The target is a bacterial phosphohydrolase.

Target sequence: MTSGPDTDPRAYPTRPWVGVGAIVIHAGRVLMVKRAKPPEQGKWSLPGGSLDLGETCAEAAIREVAEETGIVAEAVSVLTAVDRIDRDADGAVQYHYLLVDVVARYVSGEPVAGDDALEAAWIPVDRLDQHGIWDETRRVILMAAGIE

Starting binder sequence: NSLVEEYKEILEELEALSDELFERMQEIRATGGDPEEYQTLLKMWLAVLSAQVIVYRLLQKEKAAEAAQ

Structure prediction before any mutation:
Amino acid sequence: MTSGPDTDPRAYPTRPWVGVGAIVIHAGRVLMVKRAKPPEQGKWSLPGGSLDLGETCAEAAIREVAEETGIVAEAVSVLTAVDRIDRDADGAVQYHYLLVDVVARYVSGEPVAGDDALEAAWIPVDRLDQHGIWDETRRVILMAAGIE
Amino acid sequence: NSLVEEYKEILEELEALSDELFERMQEIRATGGDPEEYQTLLKMWLAVLSAQVIVYRLLQKEKAAEAAQ
Repeated sequence: MTSGPDTDPRAYPTRPWVGVGAIVIHAGRVLMVKRAKPPEQGKWSLPGGSLDLGETCAEAAIREVAEETGIVAEAVSVLTAVDRIDRDADGAVQYHYLLVDVVARYVSGEPVAGDDALEAAWIPVDRLDQHGIWDETRRVILMAAGIE
Repeated sequence: NSLVEEYKEILEELEALSDELFERMQEIRATGGDPEEYQTLLKMWLAVLSAQVIVYRLLQKEKAAEAAQ
């Protein structure tokens, strides 16, 4: 049985990846994207992606928001970090991300889904439980909104 | 429709306050100012965000009540 990431370069890593998520809340709604690719295919998540070499987390958050949704935003602060560790049926680490969540303010634009997203939309913060959102993503959004 | 208009006005005022807080935060960041003042402003900015979520919910509820008339 072979192991390792021969079809997905992010599976079975030799070290954790750093990911950045952007929390953009505007007029009571949070900017979300419906993922096009595994592991979260078909599920709503924060705009975001891998931190590029030479980028700050603030820069990555703003870049990913623009790329995935077309929205222009400005970074305000790093809010928190979350460990995402997914294990396969054998207990081996299949995915390992350190996810840094950046709160940003909306500047302009209307959401239009980019390359890595099936949909981009404003979702009311009080309806997050209706969209199959990962519990940790919901928690950090509510933390930013002062609810948890 | 006065409640709907009141909630819309409150959201506009909260947006203006959010902009003012953000501008002051950016000034402090740019000049290397007091980090305690920055953290206080950040907490205020986040509180405004929370208020927007609450008022948005109230607006949607009131709009639904008006549509049912």

All structures and binding effects described here come from computation, and none has been measured in a laboratory.

## Mutant 1: R29K

R29K leaves predicted binding about level with the incumbent, the best design so far, which is retained. In the binder's first helix, Arg29 hydrogen-bonds to the backbone of target Val76. Lysine keeps the positive charge but makes no lasting contact, suggesting that this bond contributes little.

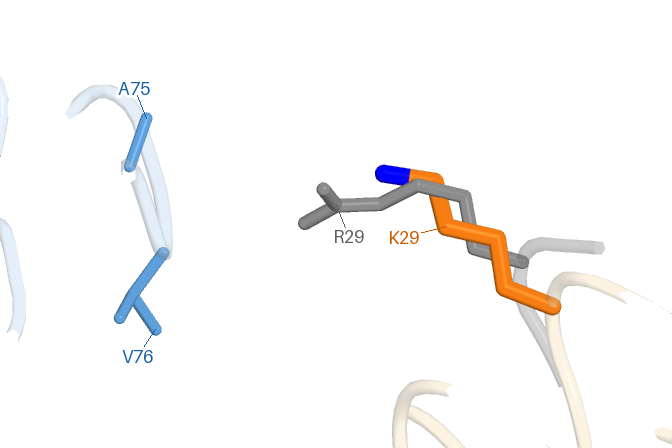
R29K beside target Ala75 and Val76, with the old side chain in gray, the new in orange and target residues in blue. Only one of the repeated predictions is pictured each time, with dashes for its possible hydrogen bonds; a bond that most other predictions lack is treated as absent in the text.

## Mutant 2: D19R + Y56H

D19R + Y56H is predicted to bind far worse and is discarded. In the incumbent, Asp19 forms a salt bridge with target Arg105, while Tyr56, in the second helix, lies against target Ala27, Gly28, Arg29 and Pro124. The mutant cannot be placed reliably. Charge repulsion at position 19 or the smaller ring at 56 could be responsible.

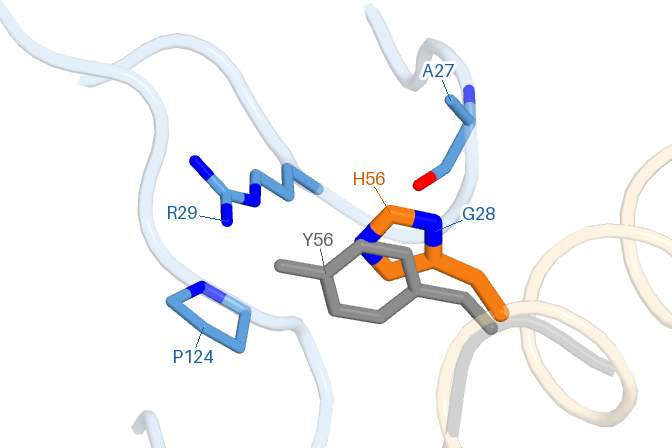
Y56H laid onto the earlier design's pose, with target Ala27, Gly28, Arg29 and Pro124.

## Mutant 3: S50E

With S50E, predicted affinity hardly moves, and the incumbent stands. Ser50 in the second helix hydrogen-bonds to the backbone of target Ala145. Glutamate instead rests against target Ala145 and Gly146, while binder Tyr56 loses touch with target Ala27. The serine's bond appears replaceable.

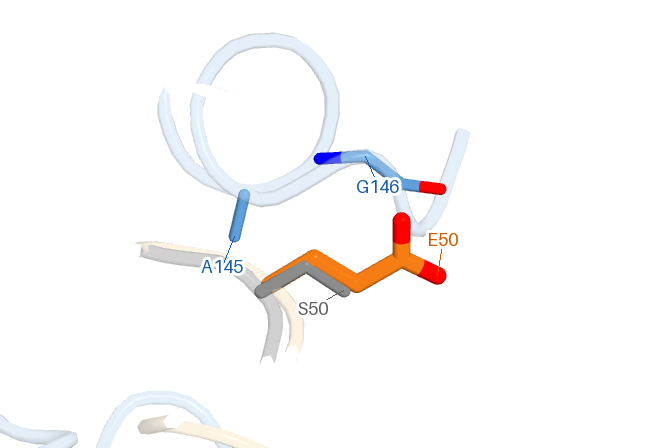
S50E beside target Ala145 and Gly146.

## Mutant 4: M25L + V53P

M25L + V53P underperforms badly in silico and is dropped. Binder Met25 only grazes target Val76, whereas Val53 sits against target Gly28 and Val125. No dependable binding arrangement emerges for the mutant. Proline, which disrupts helical hydrogen bonding, is the likelier cause, although neither mutation is tested alone.

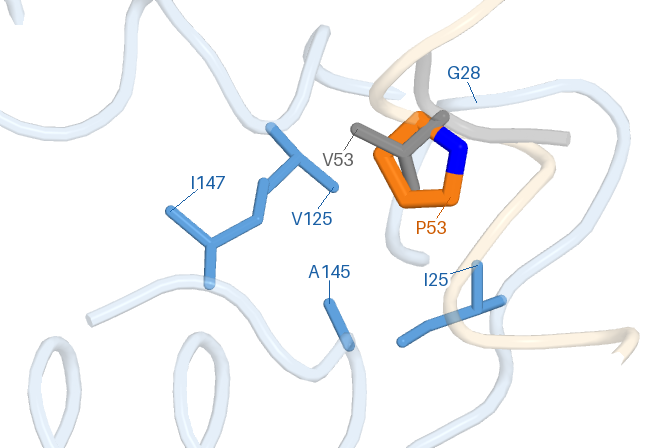
V53P among target Ile25, Gly28, Val125, Ala145 and Ile147.

## Mutant 5: Q52E

Q52E makes no appreciable difference to predicted binding and is not adopted. Gln52 in the second helix only brushes target Gly28, and the similarly sized glutamate brushes target Ala27 and Gly28. Such marginal contact may explain why the added charge is tolerated.

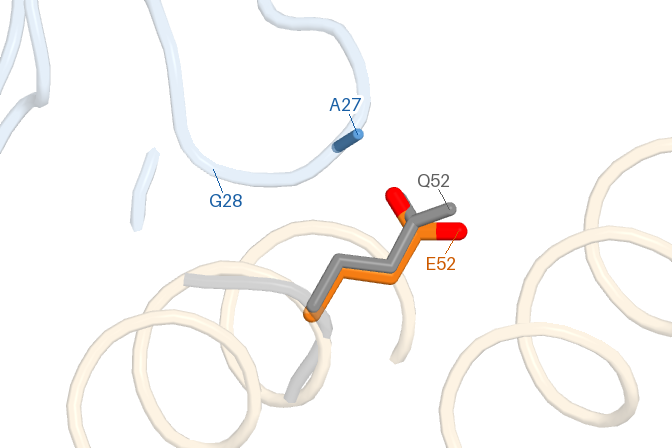
Q52E beside target Ala27 and Gly28.

## Mutant 6: W45Y

With W45Y, predicted affinity rises sharply, and this mutant becomes the incumbent. Trp45 in the second helix lies against target Val76, Val103 and Arg105; tyrosine retains only Val76. Elsewhere, however, binder Glu15 meets target His26, Leu46 reaches target Val103, and Gln52 hydrogen-bonds to the backbone of target Ala27. The smaller ring plausibly lets both helices settle more closely onto the target.

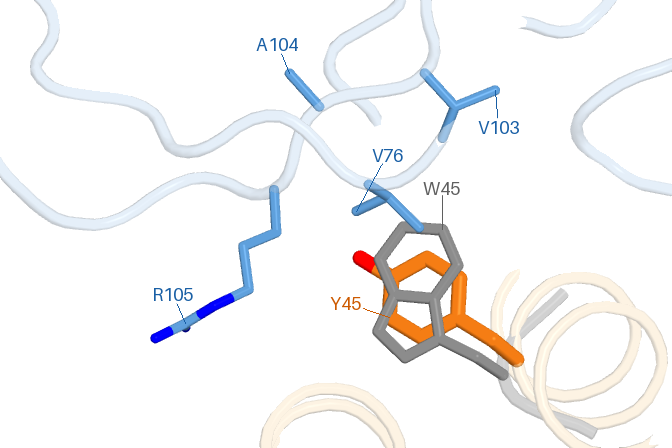
W45Y among target Val76, Val103, Ala104 and Arg105.

## Mutant 7: E15D + Q52I

For E15D + Q52I, predicted binding is much weaker, so the incumbent remains. The shorter Asp15 loses the contact with target His26, and Ile52 has no side-chain amide to bond with target Ala27. Binder Val53 also leaves target Gly28, and Tyr56 leaves target Arg29 and Pro124. This end of the interface seems to loosen, through either mutation or both.

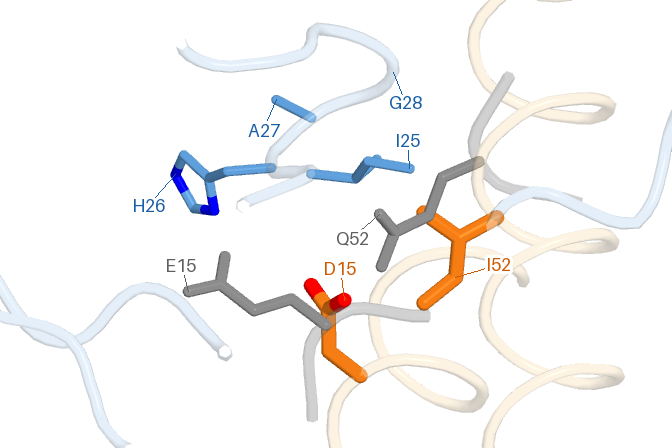
E15D + Q52I near target Ile25, His26, Ala27 and Gly28.

## Mutant 8: S50A

S50A outperforms the incumbent in silico and replaces it. Serine's hydrogen bond to target Ala145 gives way to a bond between the two backbones, and alanine nestles against target Ala145 and Gly146. Since glutamate also touches these residues without benefit, the gain may reflect alanine's small, nonpolar, helix-favoring side chain.

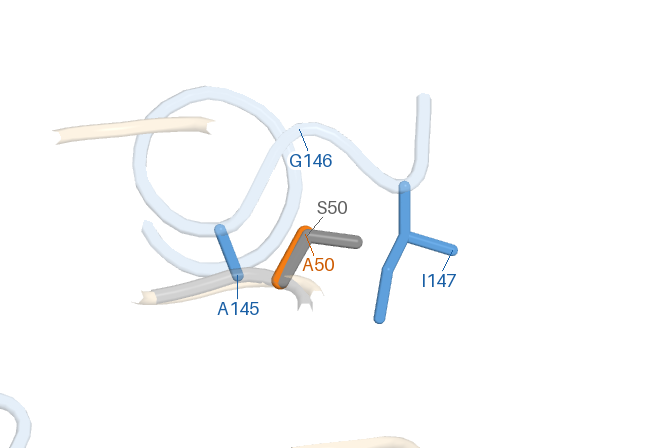
S50A beside target Ala145, Gly146 and Ile147.

## Mutant 9: Q52Y

Q52Y is predicted to impair binding severely and is set aside. Tyrosine still touches target Ala27 but loses glutamine's hydrogen bond to it. Binder Leu46 separates from target Val103, and Tyr56 from target Arg29 and Pro124. These wider losses suggest that a bulky ring beside the target loop displaces the second helix.

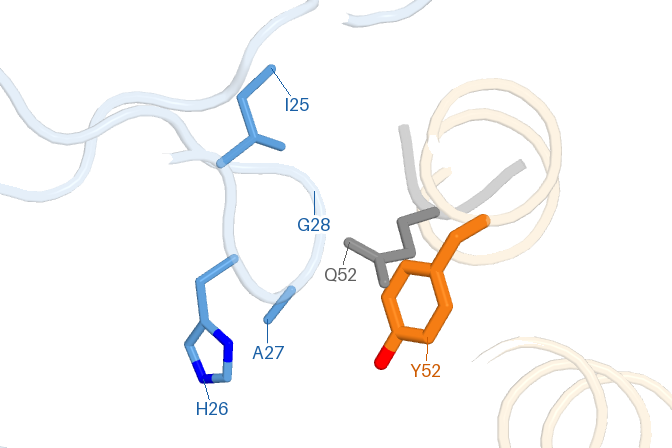
Q52Y near target Ile25, His26, Ala27 and Gly28.

## Mutant 10: F22R + L49W

F22R + L49W falls far behind the incumbent in predicted affinity and is rejected. Phe22 in the first helix covers target Glu74, Val76 and Arg105, and Leu49 in the second rests on target Ile25. The mutant's placement is uncertain. Arginine brings a like charge near target Arg105 and tryptophan may crowd Ile25, but their effects cannot be separated.

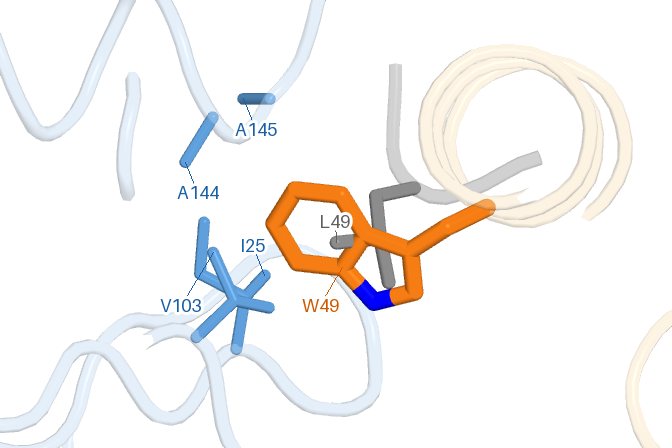
L49W among target Ile25, Val103, Ala144 and Ala145.

## Mutant 11: L42F + Q52G

L42F + Q52G is predicted to bind better and becomes the incumbent. Where Leu42 touches target Ser77, phenylalanine spreads across Val76, Ser77, Leu79 and Val103, a largely hydrophobic strand surface. Gly52 gives up the hydrogen bond to target Ala27, and binder Ala50 loses target Gly146. Broader packing at 42, reduced bulk at 52, or both may outweigh these losses.

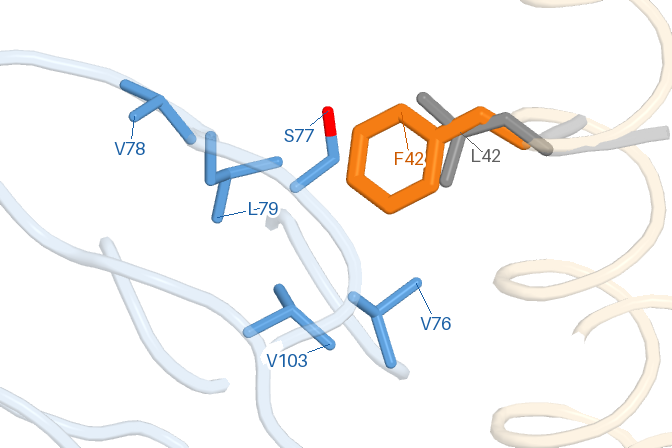
L42F against target Val76, Ser77, Val78, Leu79 and Val103.

## Mutant 12: F22W + R29Q

F22W + R29Q roughly matches the incumbent in silico and is not carried forward. Trp22 keeps phenylalanine's contacts and adds a hydrogen bond to the backbone of target Ala75. Gln29 loses the bond to target Val76, while binder Glu15 and Leu46 leave target His26 and Val103, respectively. Position 22 seems able to hold a larger aromatic ring.

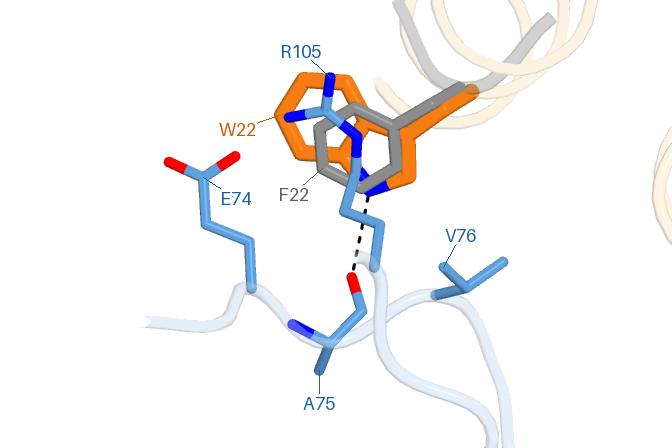
F22W beside target Glu74, Ala75, Val76 and Arg105.

## Mutant 13: L49F

Predicted affinity falls with L49F, and leucine is kept. Phenylalanine extends beyond leucine's partner, target Ile25, to Gly28, Arg29, Val125, Ala144 and Ala145, and binder Tyr45 also reaches Ile25. However, binder Tyr56 lifts away from target Ala27 and Gly28. The ring may gain its contacts at the expense of the surrounding fit.

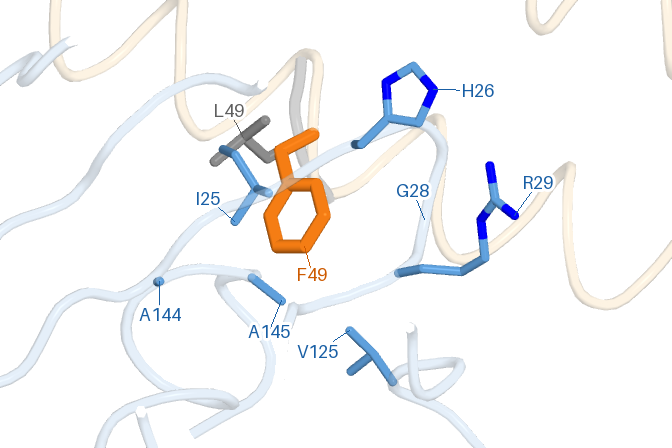
L49F among target Ile25, Gly28, Arg29, Val125, Ala144 and Ala145.

## Mutant 14: F42P

F42P is predicted to bind much worse and is discarded. Proline merely skims target Ser77, abandoning the hydrophobic surface that phenylalanine covers, and binder Tyr38 loses its hydrogen bond to the backbone of target Val76. Lost packing and a distorted second helix probably both contribute.

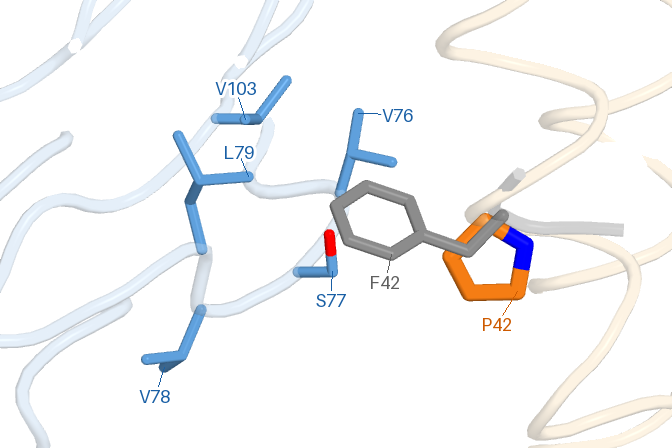
F42P against target Val76, Ser77, Val78, Leu79 and Val103.

## Mutant 15: R29A

R29A leaves predicted affinity essentially unchanged, and the incumbent holds. Alanine can neither make arginine's hydrogen bond to target Val76 nor sustain another contact. As with lysine, the bond appears dispensable, and here the positive charge does too.

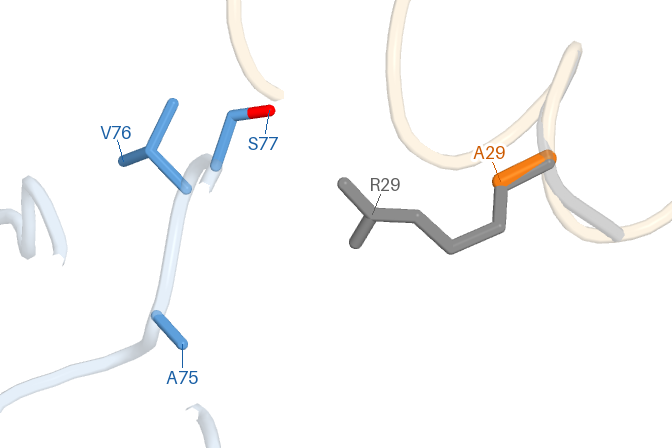
R29A near target Ala75, Val76 and Ser77.

## Mutant 16: F22H + A50S

F22H + A50S markedly underperforms in silico and is not kept. The mutant has no credible modelled position on the target. Histidine offers a smaller, more polar ring to target Glu74, Val76 and Arg105, while serine reverses the favorable mutation beside target Ala145. Earlier designs bind in the models with Ser50, which casts suspicion on His22 without isolating it.

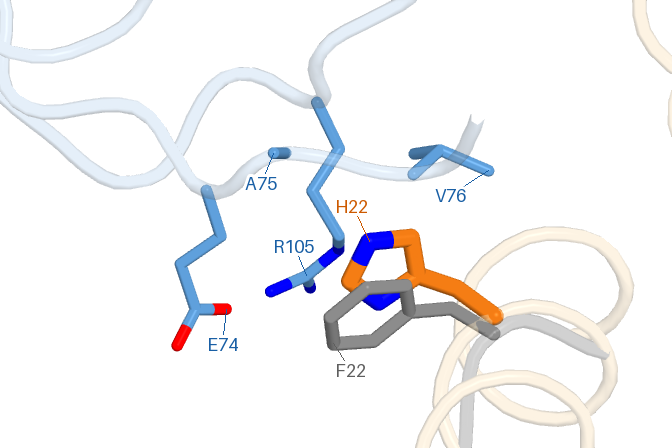
F22H laid onto the earlier design's pose, with target Glu74, Ala75, Val76 and Arg105.

## Mutant 17: L49I

With L49I, predicted binding is weaker, so leucine stays. Isoleucine still meets target Ile25, but binder Ala50 loses its contact with target Ala145. Branching closer to the backbone may shift the helix. Together with L49F, this suggests that position 49 depends on shape as well as hydrophobicity.

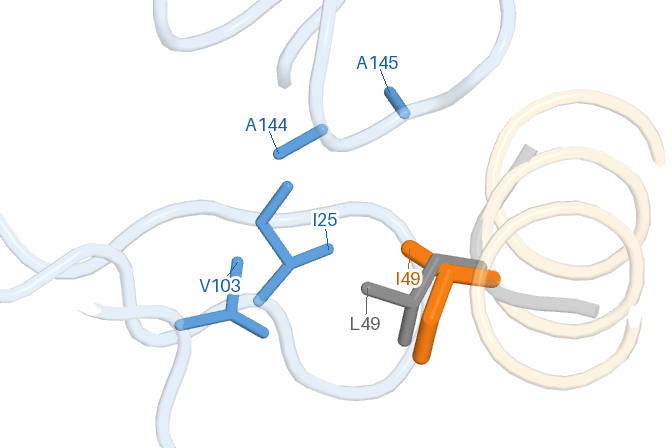
L49I among target Ile25, Val103, Ala144 and Ala145.

## Mutant 18: R29M + R57K

R29M + R57K is predicted to bind about as well as the incumbent, which stays in place. Met29 forfeits the hydrogen bond to target Val76. In the second helix, Lys57 still lies against target Asp126 but lacks arginine's salt bridge. Neither polar interaction appears essential.

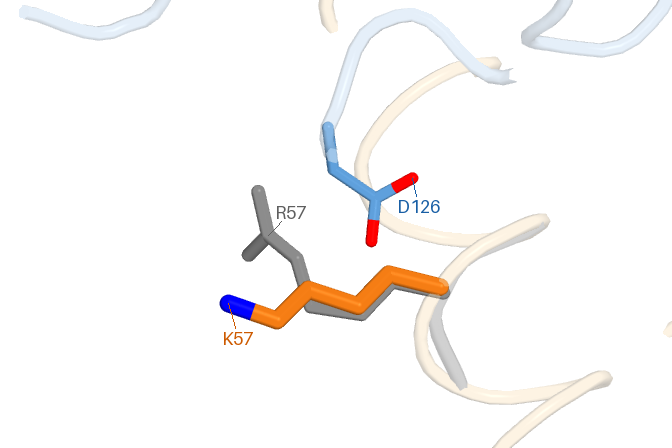
R57K beside target Asp126.

## Mutant 19: L46W

L46W lowers predicted affinity steeply and is rejected. Leucine lies against target Val103 and Ala144; tryptophan trades Val103 for Leu79. Binder Glu15 and Ala50 gain hydrogen bonds to target His26 and Ala145, respectively. Yet binder Met25 and Tyr38 lose target Val76, and Phe42 loses target Leu79. The large ring seems to push its neighbors off the strand surface.

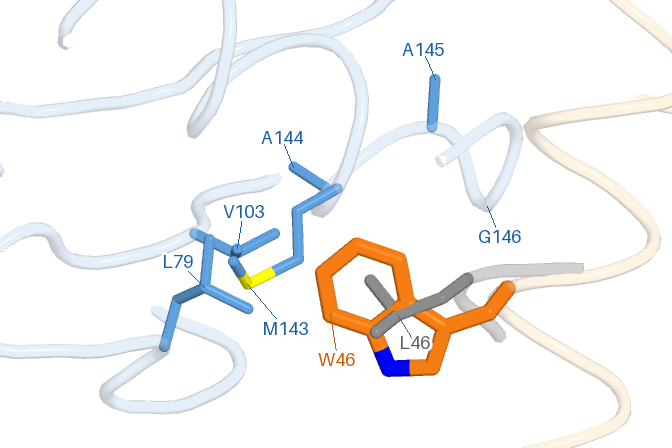
L46W among target Leu79, Val103, Met143, Ala144 and Ala145.

## What the target asks of a binder

The best design overall is mutant 11, which carries L42F + W45Y + S50A + Q52G. It is predicted to bind far better than the starting design, and its interface is modelled with confidence.

Final binder sequence: NSLVEEYKEILEELEALSDELFERMQEIRATGGDPEEYQTLFKMYLAVLAAGVIVYRLLQKEKAAEAAQ

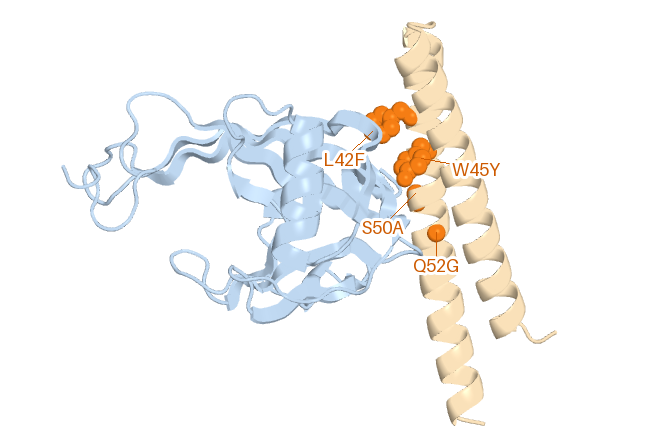
The final complex, with the target in pale blue, the binder in pale orange and side chains that differ from the start as orange spheres.

The predictions favor closely fitted hydrophobic side chains along the binder's second helix. Phe42 covers the target strands from Val76 to Leu79 and at Val103, and tyrosine suits position 45 better than tryptophan. Leucine is preferred at 46, against target Val103 and Ala144, and at 49, against target Ile25. Alanine suits position 50, beside target Ala145, while position 52 accepts glutamine, glutamate or glycine.

On the first helix, phenylalanine or tryptophan at 22 covers target Val76 and Arg105. Binder Asp19 pairs with target Arg105, Glu15 meets target His26, and the second helix's Val53 and Tyr56 rest on the loop around target Gly28. These are sensible to preserve, though they are altered only in double mutants. Binder position 29 is permissive, and the salt bridge from 57 appears optional.

The predictions disfavor proline within the contacting helix, large rings at 46, 49 and 52, and isoleucine at 49. Added contacts or hydrogen bonds seem to help only when the neighboring residues stay seated on the target.